# Antibody variants against UPF0235 protein BJL95_14250

The target is UPF0235 protein BJL95_14250 from Methylomonas.

Target sequence: MSFCAWDGDVLVLNVLGTPSAKRDVIGKPKGAQLKISVTATPEDGKATDHMVRFLAREFGVTIKDIQVVFGQYHINKQLRIRMPKRLPPVVEAELAASASR

Starting antibody Fv, numbered sequentially along each chain: VH: EVQLVESGPALVKPTQTLTLTCSFSGFSLSTSDLGASWIRQPPGKALEWLALILYQNGKDYITYSSSLKTRLTISKDTSKSQVVLTMTNMDPVDTATYYCARNVEDRGSGSLIFDLWGRGTLVTVSS VL: QPVLTQPPSASGTPGQRVTISCSGSSSNIGSFGISWYQQVPGTAPKLLIYGNSKRPSGVPDRFSGSKSATSASLAISGLQSEDEADYYCAAKILGVGVETVFGGGTKLTVL

Predicted complex (target, then binder):
Amino acid sequence: MSFCAWDGDVLVLNVLGTPSAKRDVIGKPKGAQLKISVTATPEDGKATDHMVRFLAREFGVTIKDIQVVFGQYHINKQLRIRMPKRLPPVVEAELAASASR
Amino acid sequence: EVQLVESGPALVKPTQTLTLTCSFSGFSLSTSDLGASWIRQPPGKALEWLALILYQNGKDYITYSSSLKTRLTISKDTSKSQVVLTMTNMDPVDTATYYCARNVEDRGSGSLIFDLWGRGTLVTVSS
Amino acid sequence: QPVLTQPPSASGTPGQRVTISCSGSSSNIGSFGISWYQQVPGTAPKLLIYGNSKRPSGVPDRFSGSKSATSASLAISGLQSEDEADYYCAAKILGVGVETVFGGGTKLTVL
Repeated sequence: MSFCAWDGDVLVLNVLGTPSAKRDVIGKPKGAQLKISVTATPEDGKATDHMVRFLAREFGVTIKDIQVVFGQYHINKQLRIRMPKRLPPVVEAELAASASR
Repeated sequence: EVQLVESGPALVKPTQTLTLTCSFSGFSLSTSDLGASWIRQPPGKALEWLALILYQNGKDYITYSSSLKTRLTISKDTSKSQVVLTMTNMDPVDTATYYCARNVEDRGSGSLIFDLWGRGTLVTVSS
Repeated sequence: QPVLTQPPSASGTPGQRVTISCSGSSSNIGSFGISWYQQVPGTAPKLLIYGNSKRPSGVPDRFSGSKSATSASLAISGLQSEDEADYYCAAKILGVGVETVFGGGTKLTVL
């Protein structure tokens, strides 16, 4: 099971979030999820809002291009990123590996 | 009062397209964390989830059962407080009670649950 | 091959404790947890347990839920005749589209 895939122009990303971390980091895969750390606390979905802002910069999109499908208030999330202009190396590698399968 | 009510034809002929409407009251599907699903149950058989429409982050998210997705379309009309399911090319094996249900995200587990169900509507597919 | 596997039937006598199992995988039960639905014959399902072990308002505390990494269990203590119903577990399965699946259901008979 891959942690990401294309759905048309939309990148679907399955995330295992770590709030209250020392820095914002796109981490390594863990099973069918990509680990992502953010510095924000988990209260009232603030960590997810922070993560969306962080990922908007990393994928070269605006926050309006990222939809939290589920997990606004939980560490297990699915995000939909419309027409990303950049791909983090771990995402690019996974998409390349999935295309050859 | 918070409720959902299914409506549609009781009898459909094979090959016809089924259209079902879920009318809801007491909540909005333009609010985050809420969605609607269609679930069916053939007589004497198990529940089968069909489709979900969910409003999140200013956008609708729609997904279908992978085995039936070529036959299904789900949509909503928030001005009428309705969710509509269309299922093409009906067959006698599609005879079932069709339910609509509200989805809510449980913050603790992150799961989408069916916290409110309509009474269901029986659709018979027969010539 | 069902994604969530339940025994097709279970039985008990009034006052006893009955358990109903739901077997899945780490990618559904392990990641998102499980919910349980009760369906009395002739009626719509209703939510019985969510978030693995939480009860909605109006569900008696003799209904309880638990899970492991790949399976879940519904327990009914102090079994009563009105508990005779079908019981379904449900969970998300992750992919490009998020799907919800139900177990095959367990028919509980109160003897």

Every structure and effect described here comes from a computer prediction, not a measurement.

## 1. Light-chain S31I + G97R

S31 in CDR-L1 hydrogen-bonds through its backbone to target N76, while G97 in CDR-L3 has no steady contact. What do larger side chains do here?

Prediction: Predicted affinity increases greatly, and this variant becomes the parent. I31 keeps the backbone bond and also packs against N76. R97 forms a salt bridge with target D7, despite lying near the positive target R80. Either gain could explain the result.

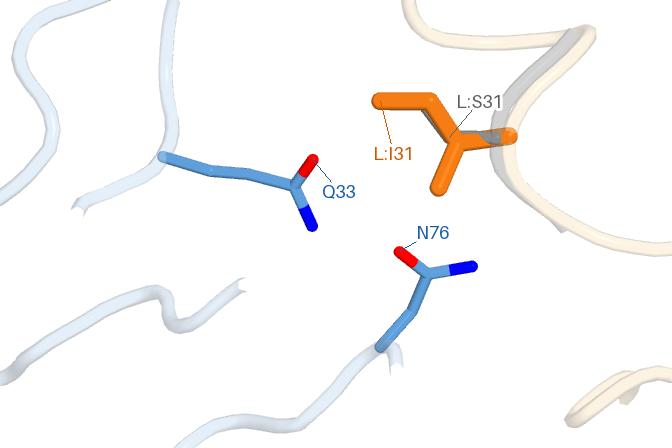
Light-chain S31I with target Q33 and N76; close-ups show the old side chain in gray, the new in orange and target residues in blue. Dashes in these pictures mark polar contacts in a single prediction; the discussion ignores those that don't recur across predictions.

## 2. Heavy-chain D60Y + light-chain V96I

D60 in CDR-H2 only grazes target Q67, and V96 in CDR-L3 rests against target M1. How do an aromatic ring and an extra methyl group fare?

Prediction: The modelled interaction gets stronger, and both replacements are kept. The backbones of Y60 and I96 bond to target Q67 and Q78 respectively, and I96 packs on target A5 and V12. A closer fit to these strands probably helps, though neither replacement is tested alone.

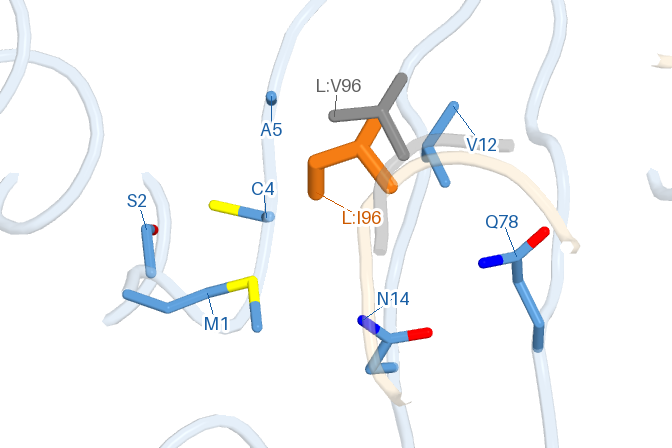
Light-chain V96I with target M1, A5, V12, N14 and Q78.

## 3. Heavy-chain S109R + light-chain G95L

S109 in CDR-H3 bonds through its backbone to target H74, as G95 in CDR-L3 does to target N14 and Q78. What happens when both grow?

Prediction: The pair comes out behind in the prediction, so the parent stays. R109 loses the H74 bond and merely brushes target N76, while L95 keeps Q78 but loses N14. Bulk may pull either loop out of alignment.

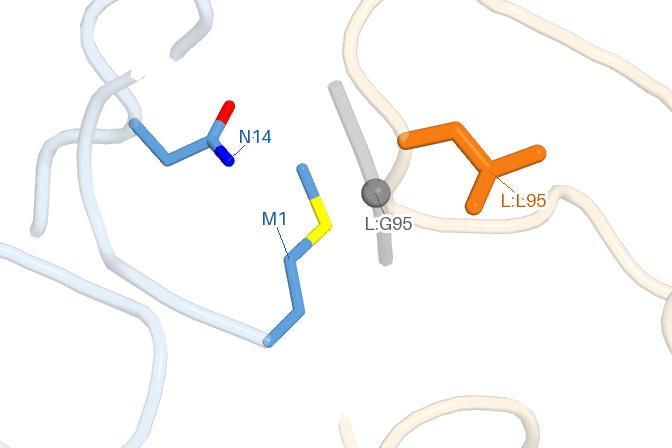
Light-chain G95L with target M1 and N14.

## 4. Heavy-chain G35I

G35 in CDR-H1 has no steady contact with the target. Does a replacement here matter?

Prediction: It is predicted to be helpful and joins the parent. I35 makes no steady contact either, although light-chain K92 regains packing on target F70 that it lost in variant 2. The contacts offer no direct explanation; isoleucine may support the neighbouring loops.

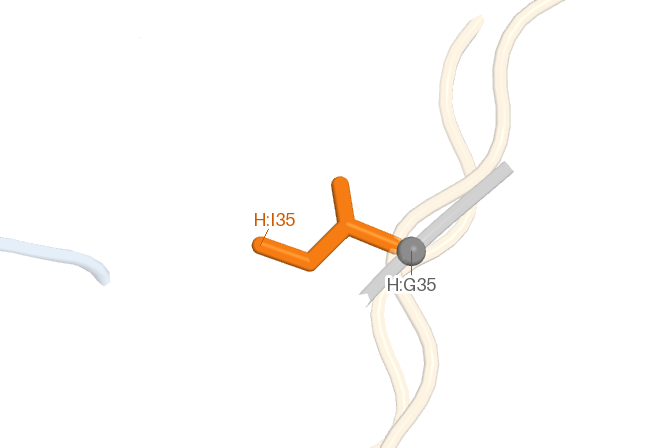
Heavy-chain G35I, with no target residue close enough to draw.

## 5. Light-chain G95T

G95 still bonds through its backbone to target N14 and Q78. How does threonine, smaller and more polar than leucine, suit this spot?

Prediction: The variant is less likely to bind, by the model, and is dropped. Like leucine, threonine keeps the Q78 bond and loses N14. This suggests that reaching both requires glycine's small size or backbone freedom.

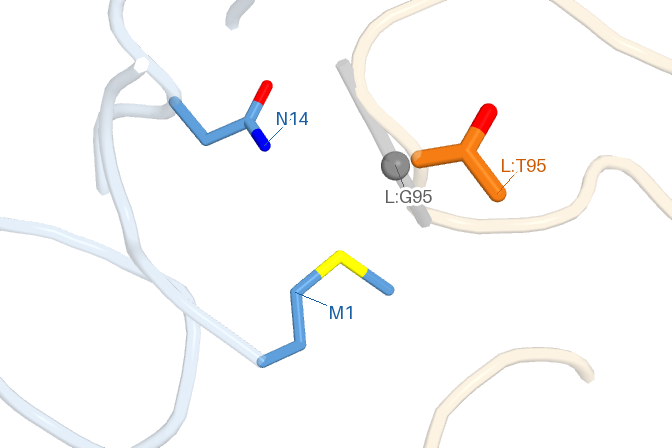
Light-chain G95T with target M1 and N14.

## 6. Heavy-chain R107W

R107 in CDR-H3 lies against Y73 in a target loop. What follows from offering that ring an aromatic partner?

Prediction: Predicted affinity decreases sharply, and R107 stays. W107 still packs on Y73, while light-chain K92 loses target F70. These changes hardly explain so large a drop, but arginine's charge or flexibility may matter.

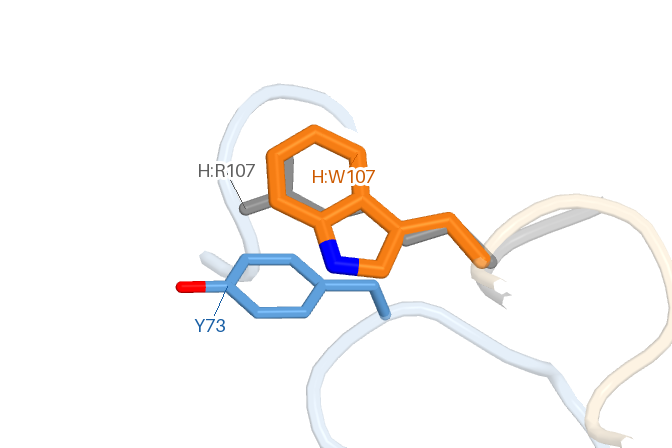
Heavy-chain R107W with target Y73.

## 7. Heavy-chain G108Y + light-chain R97Y

G108 in CDR-H3 makes a backbone bond to target H74. R97 pairs with target D7 and sits near target R80. What does tyrosine do at both sites?

Prediction: The modelled interaction is about as strong as before, and the parent is unchanged. Y108 preserves the backbone bond. Y97 hydrogen-bonds to D7 and packs against it, which, with the repulsion from R80 gone, may offset the lost salt bridge.

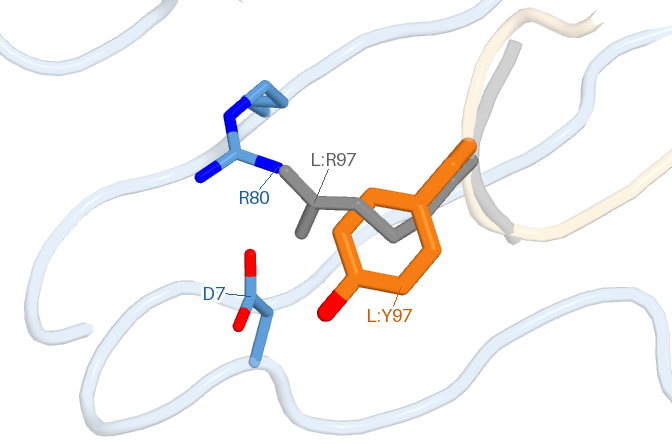
Light-chain R97Y with target D7 and R80.

## 8. Heavy-chain S109R + G110V

S109 bonds to target H74, which its CDR-H3 neighbour G110 touches only lightly. How does the loop respond to a long side chain beside a branched one?

Prediction: The pair is predicted to be very harmful and is discarded. The model cannot place this antibody with confidence, so no new contacts can be read. Crowding near H74 is plausible, but either replacement could be responsible.

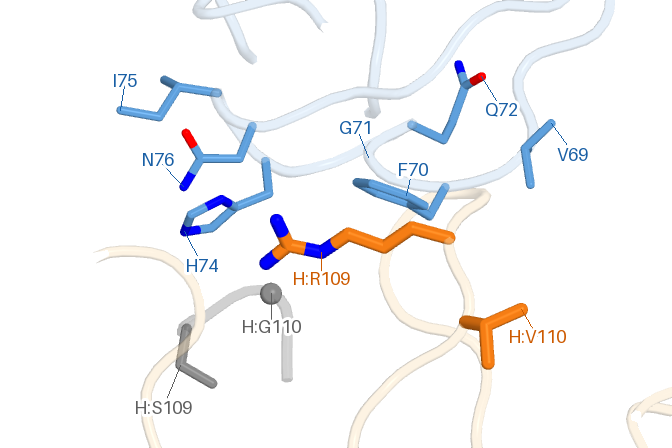
Heavy-chain S109R + G110V, laid onto the parent's pose, with target F70, G71, H74 and N76.

## 9. Light-chain F32L + R97E

F32 in CDR-L1 packs on target F70, and R97 lies between the opposite charges of target D7 and R80. What comes of removing a ring and reversing a charge?

Prediction: The variant falls far behind in the prediction and is not kept. L32 still meets F70 and adds target N76, but light-chain I31 loses its hold on N76. E97 has no steady contact. Repulsion from D7 is a likely contributor, although the changes in CDR-L1 may also cost something.

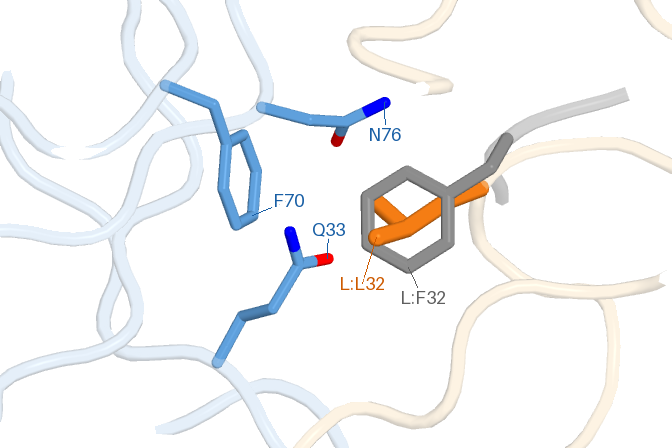
Light-chain F32L with target Q33, F70 and N76.

## 10. Heavy-chain G110F + light-chain R97A

G110 skims target H74, while R97 holds target D7. What if one gains a ring and the other shrinks to alanine?

Prediction: Binding becomes much less likely, by the model, and the parent stands. No reliable arrangement of the complex emerges. Alanine cannot form the salt bridge and phenylalanine may crowd CDR-H3, but their effects cannot be separated.

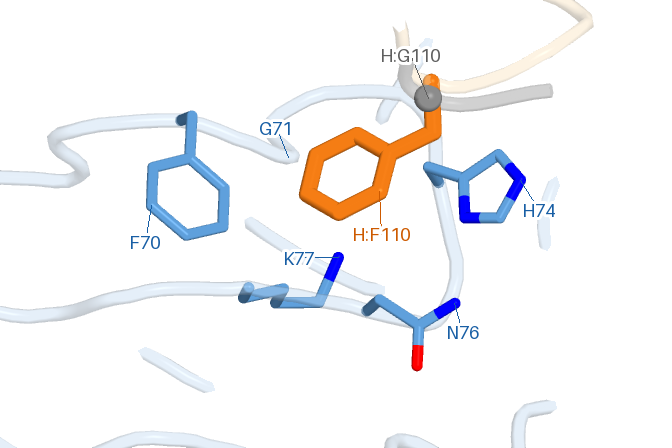
Heavy-chain G110F with target F70, G71, H74 and N76.

## 11. Heavy-chain L54Q + S109T

L54 in CDR-H2 makes glancing contact with target Q67 and V69, and S109 bonds to target H74. What do an amide and an added methyl group change?

Prediction: Together they are predicted to be harmless, but bring no clear gain and are not adopted. Q54 hydrogen-bonds to the V69 backbone, while T109 keeps only faint contact with H74. The gain and loss may cancel.

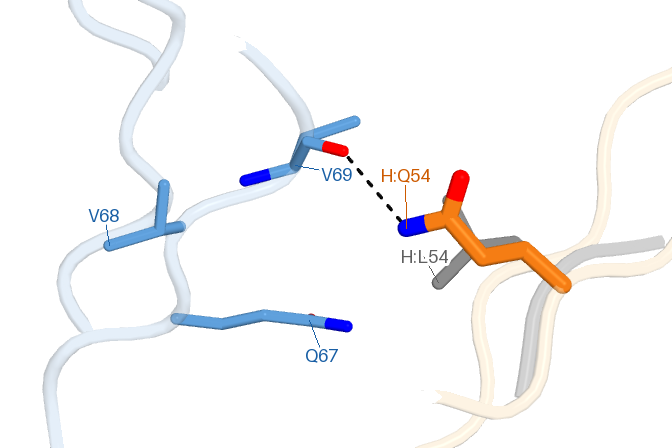
Heavy-chain L54Q with target Q67, V68 and V69.

## 12. Light-chain L94P

L94 in CDR-L3 nestles against target M1, N14, A32 and Q33. How does proline, also nonpolar but more rigid, compare?

Prediction: The modelled interaction gets much weaker, so leucine stays. P94 retains only a light touch on M1. Its ring probably lacks the reach to cover this patch and may also distort the loop.

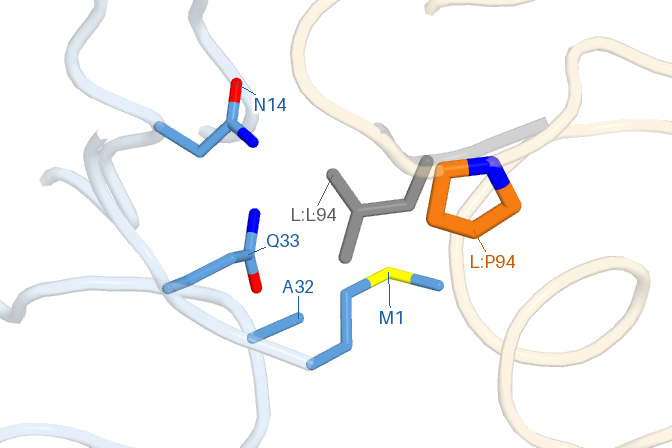
Light-chain L94P with target M1, N14, A32 and Q33.

## 13. Heavy-chain E105S + G108Y

E105 in CDR-H3 packs on target F70 and hydrogen-bonds to the target G71 backbone. G108 bonds to target H74. What happens when one shortens and the other grows?

Prediction: There is a large decrease in predicted affinity, and neither replacement is kept. Y108 retains its bond, but S105 has no steady contact. Light-chain G95 also loses target N14, and light-chain I96 loses target V12 and Q78. Because G108Y appears tolerated in variant 7, serine's short reach is the likelier cause.

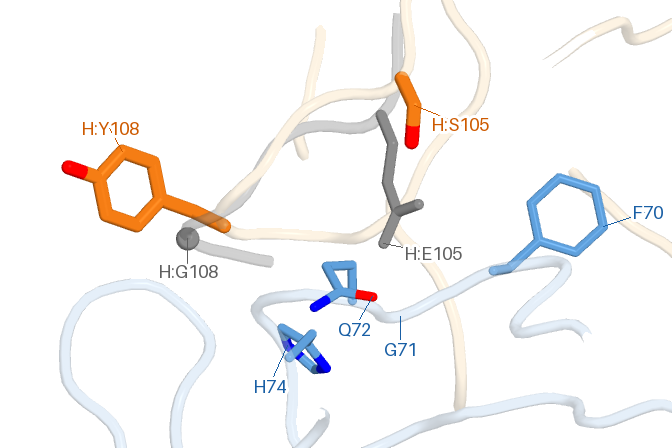
Heavy-chain E105S + G108Y with target F70, G71, Q72 and H74.

## 14. Heavy-chain G110Y + light-chain L94Y

G110 sits at the edge of target H74, and L94 covers target M1, N14, A32 and Q33. How do tyrosines fit these sites?

Prediction: They come out far behind in the prediction, leaving the parent in place. Y110 packs on target F70, H74 and N76. Y94 bonds to the target K77 backbone but keeps only N14 of its old partners. Heavy-chain K59 loses target K64 and Q67, and heavy-chain E105 slips off F70. The rings seem to make new contacts at the expense of established ones.

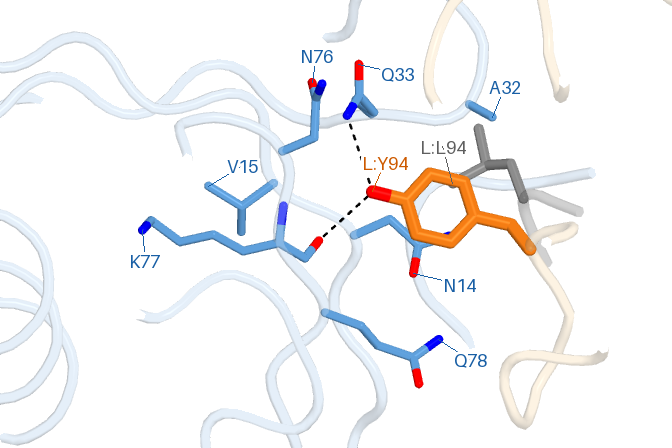
Light-chain L94Y with target N14, A32, Q33 and K77.

## 15. Heavy-chain G110N

G110 has only its marginal contact with target H74. What does a modest polar side chain do on its own?

Prediction: The replacement is predicted to be harmful and is set aside. N110 packs on H74 and bonds to the backbones of target G71 and N76. However, heavy-chain E105 loses target F70 and G71, and heavy-chain G108 loses its H74 bond. A side chain here probably displaces its neighbours, which fits the setbacks with valine, phenylalanine and tyrosine.

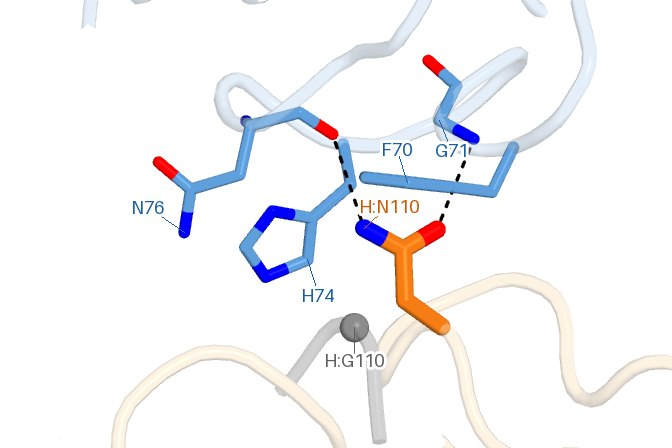
Heavy-chain G110N with target F70, G71, H74 and N76.

## What this target wants

The best design is variant 4, carrying heavy-chain G35I + D60Y and light-chain S31I + V96I + G97R. Its interface is modelled with confidence, and it comes out far ahead of the start in the prediction.

Final sequence: VH: EVQLVESGPALVKPTQTLTLTCSFSGFSLSTSDLIASWIRQPPGKALEWLALILYQNGKYYITYSSSLKTRLTISKDTSKSQVVLTMTNMDPVDTATYYCARNVEDRGSGSLIFDLWGRGTLVTVSS VL: QPVLTQPPSASGTPGQRVTISCSGSSSNIGIFGISWYQQVPGTAPKLLIYGNSKRPSGVPDRFSGSKSATSASLAISGLQSEDEADYYCAAKILGIRVETVFGGGTKLTVL

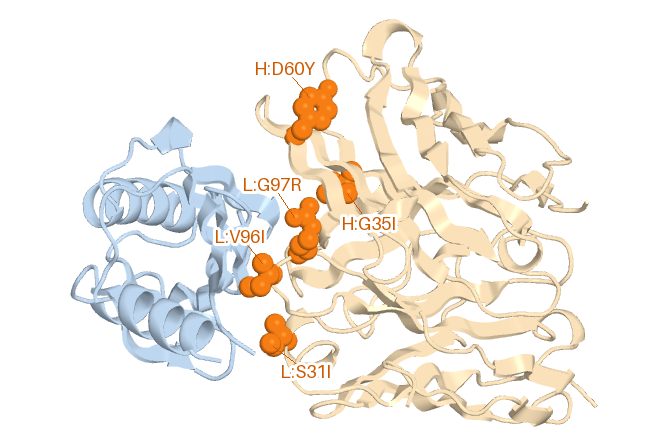
The final complex, with the target in pale blue, the antibody in pale orange and side chains that differ from the start as orange spheres.

In the light chain, the predictions favor nonpolar packing from I31 on target N76, F32 on target F70, L94 on the patch around target A32, and I96 on target A5 and V12. They favor glycine at 95 for its backbone bonds, and a partner for target D7 at 97: arginine, or possibly tyrosine.

In the heavy chain, they favor E105 reaching target F70 and G71, R107 against target Y73, and backbone bonds from 108 and 109 to target H74, with glycine at 110. K59, Y60 and Y61 hold the target from K64 to V69, and isoleucine at 35 appears to help indirectly.

The clearest replacements to avoid, each unfavorable alone in the model, are light-chain L94P and G95T and heavy-chain R107W and G110N. Paired variants also argue against an acid at light-chain 97, a short side chain at heavy-chain 105 and arginine at heavy-chain 109. Overall, the predictions favor added contacts that leave the existing backbone bonds and packing intact.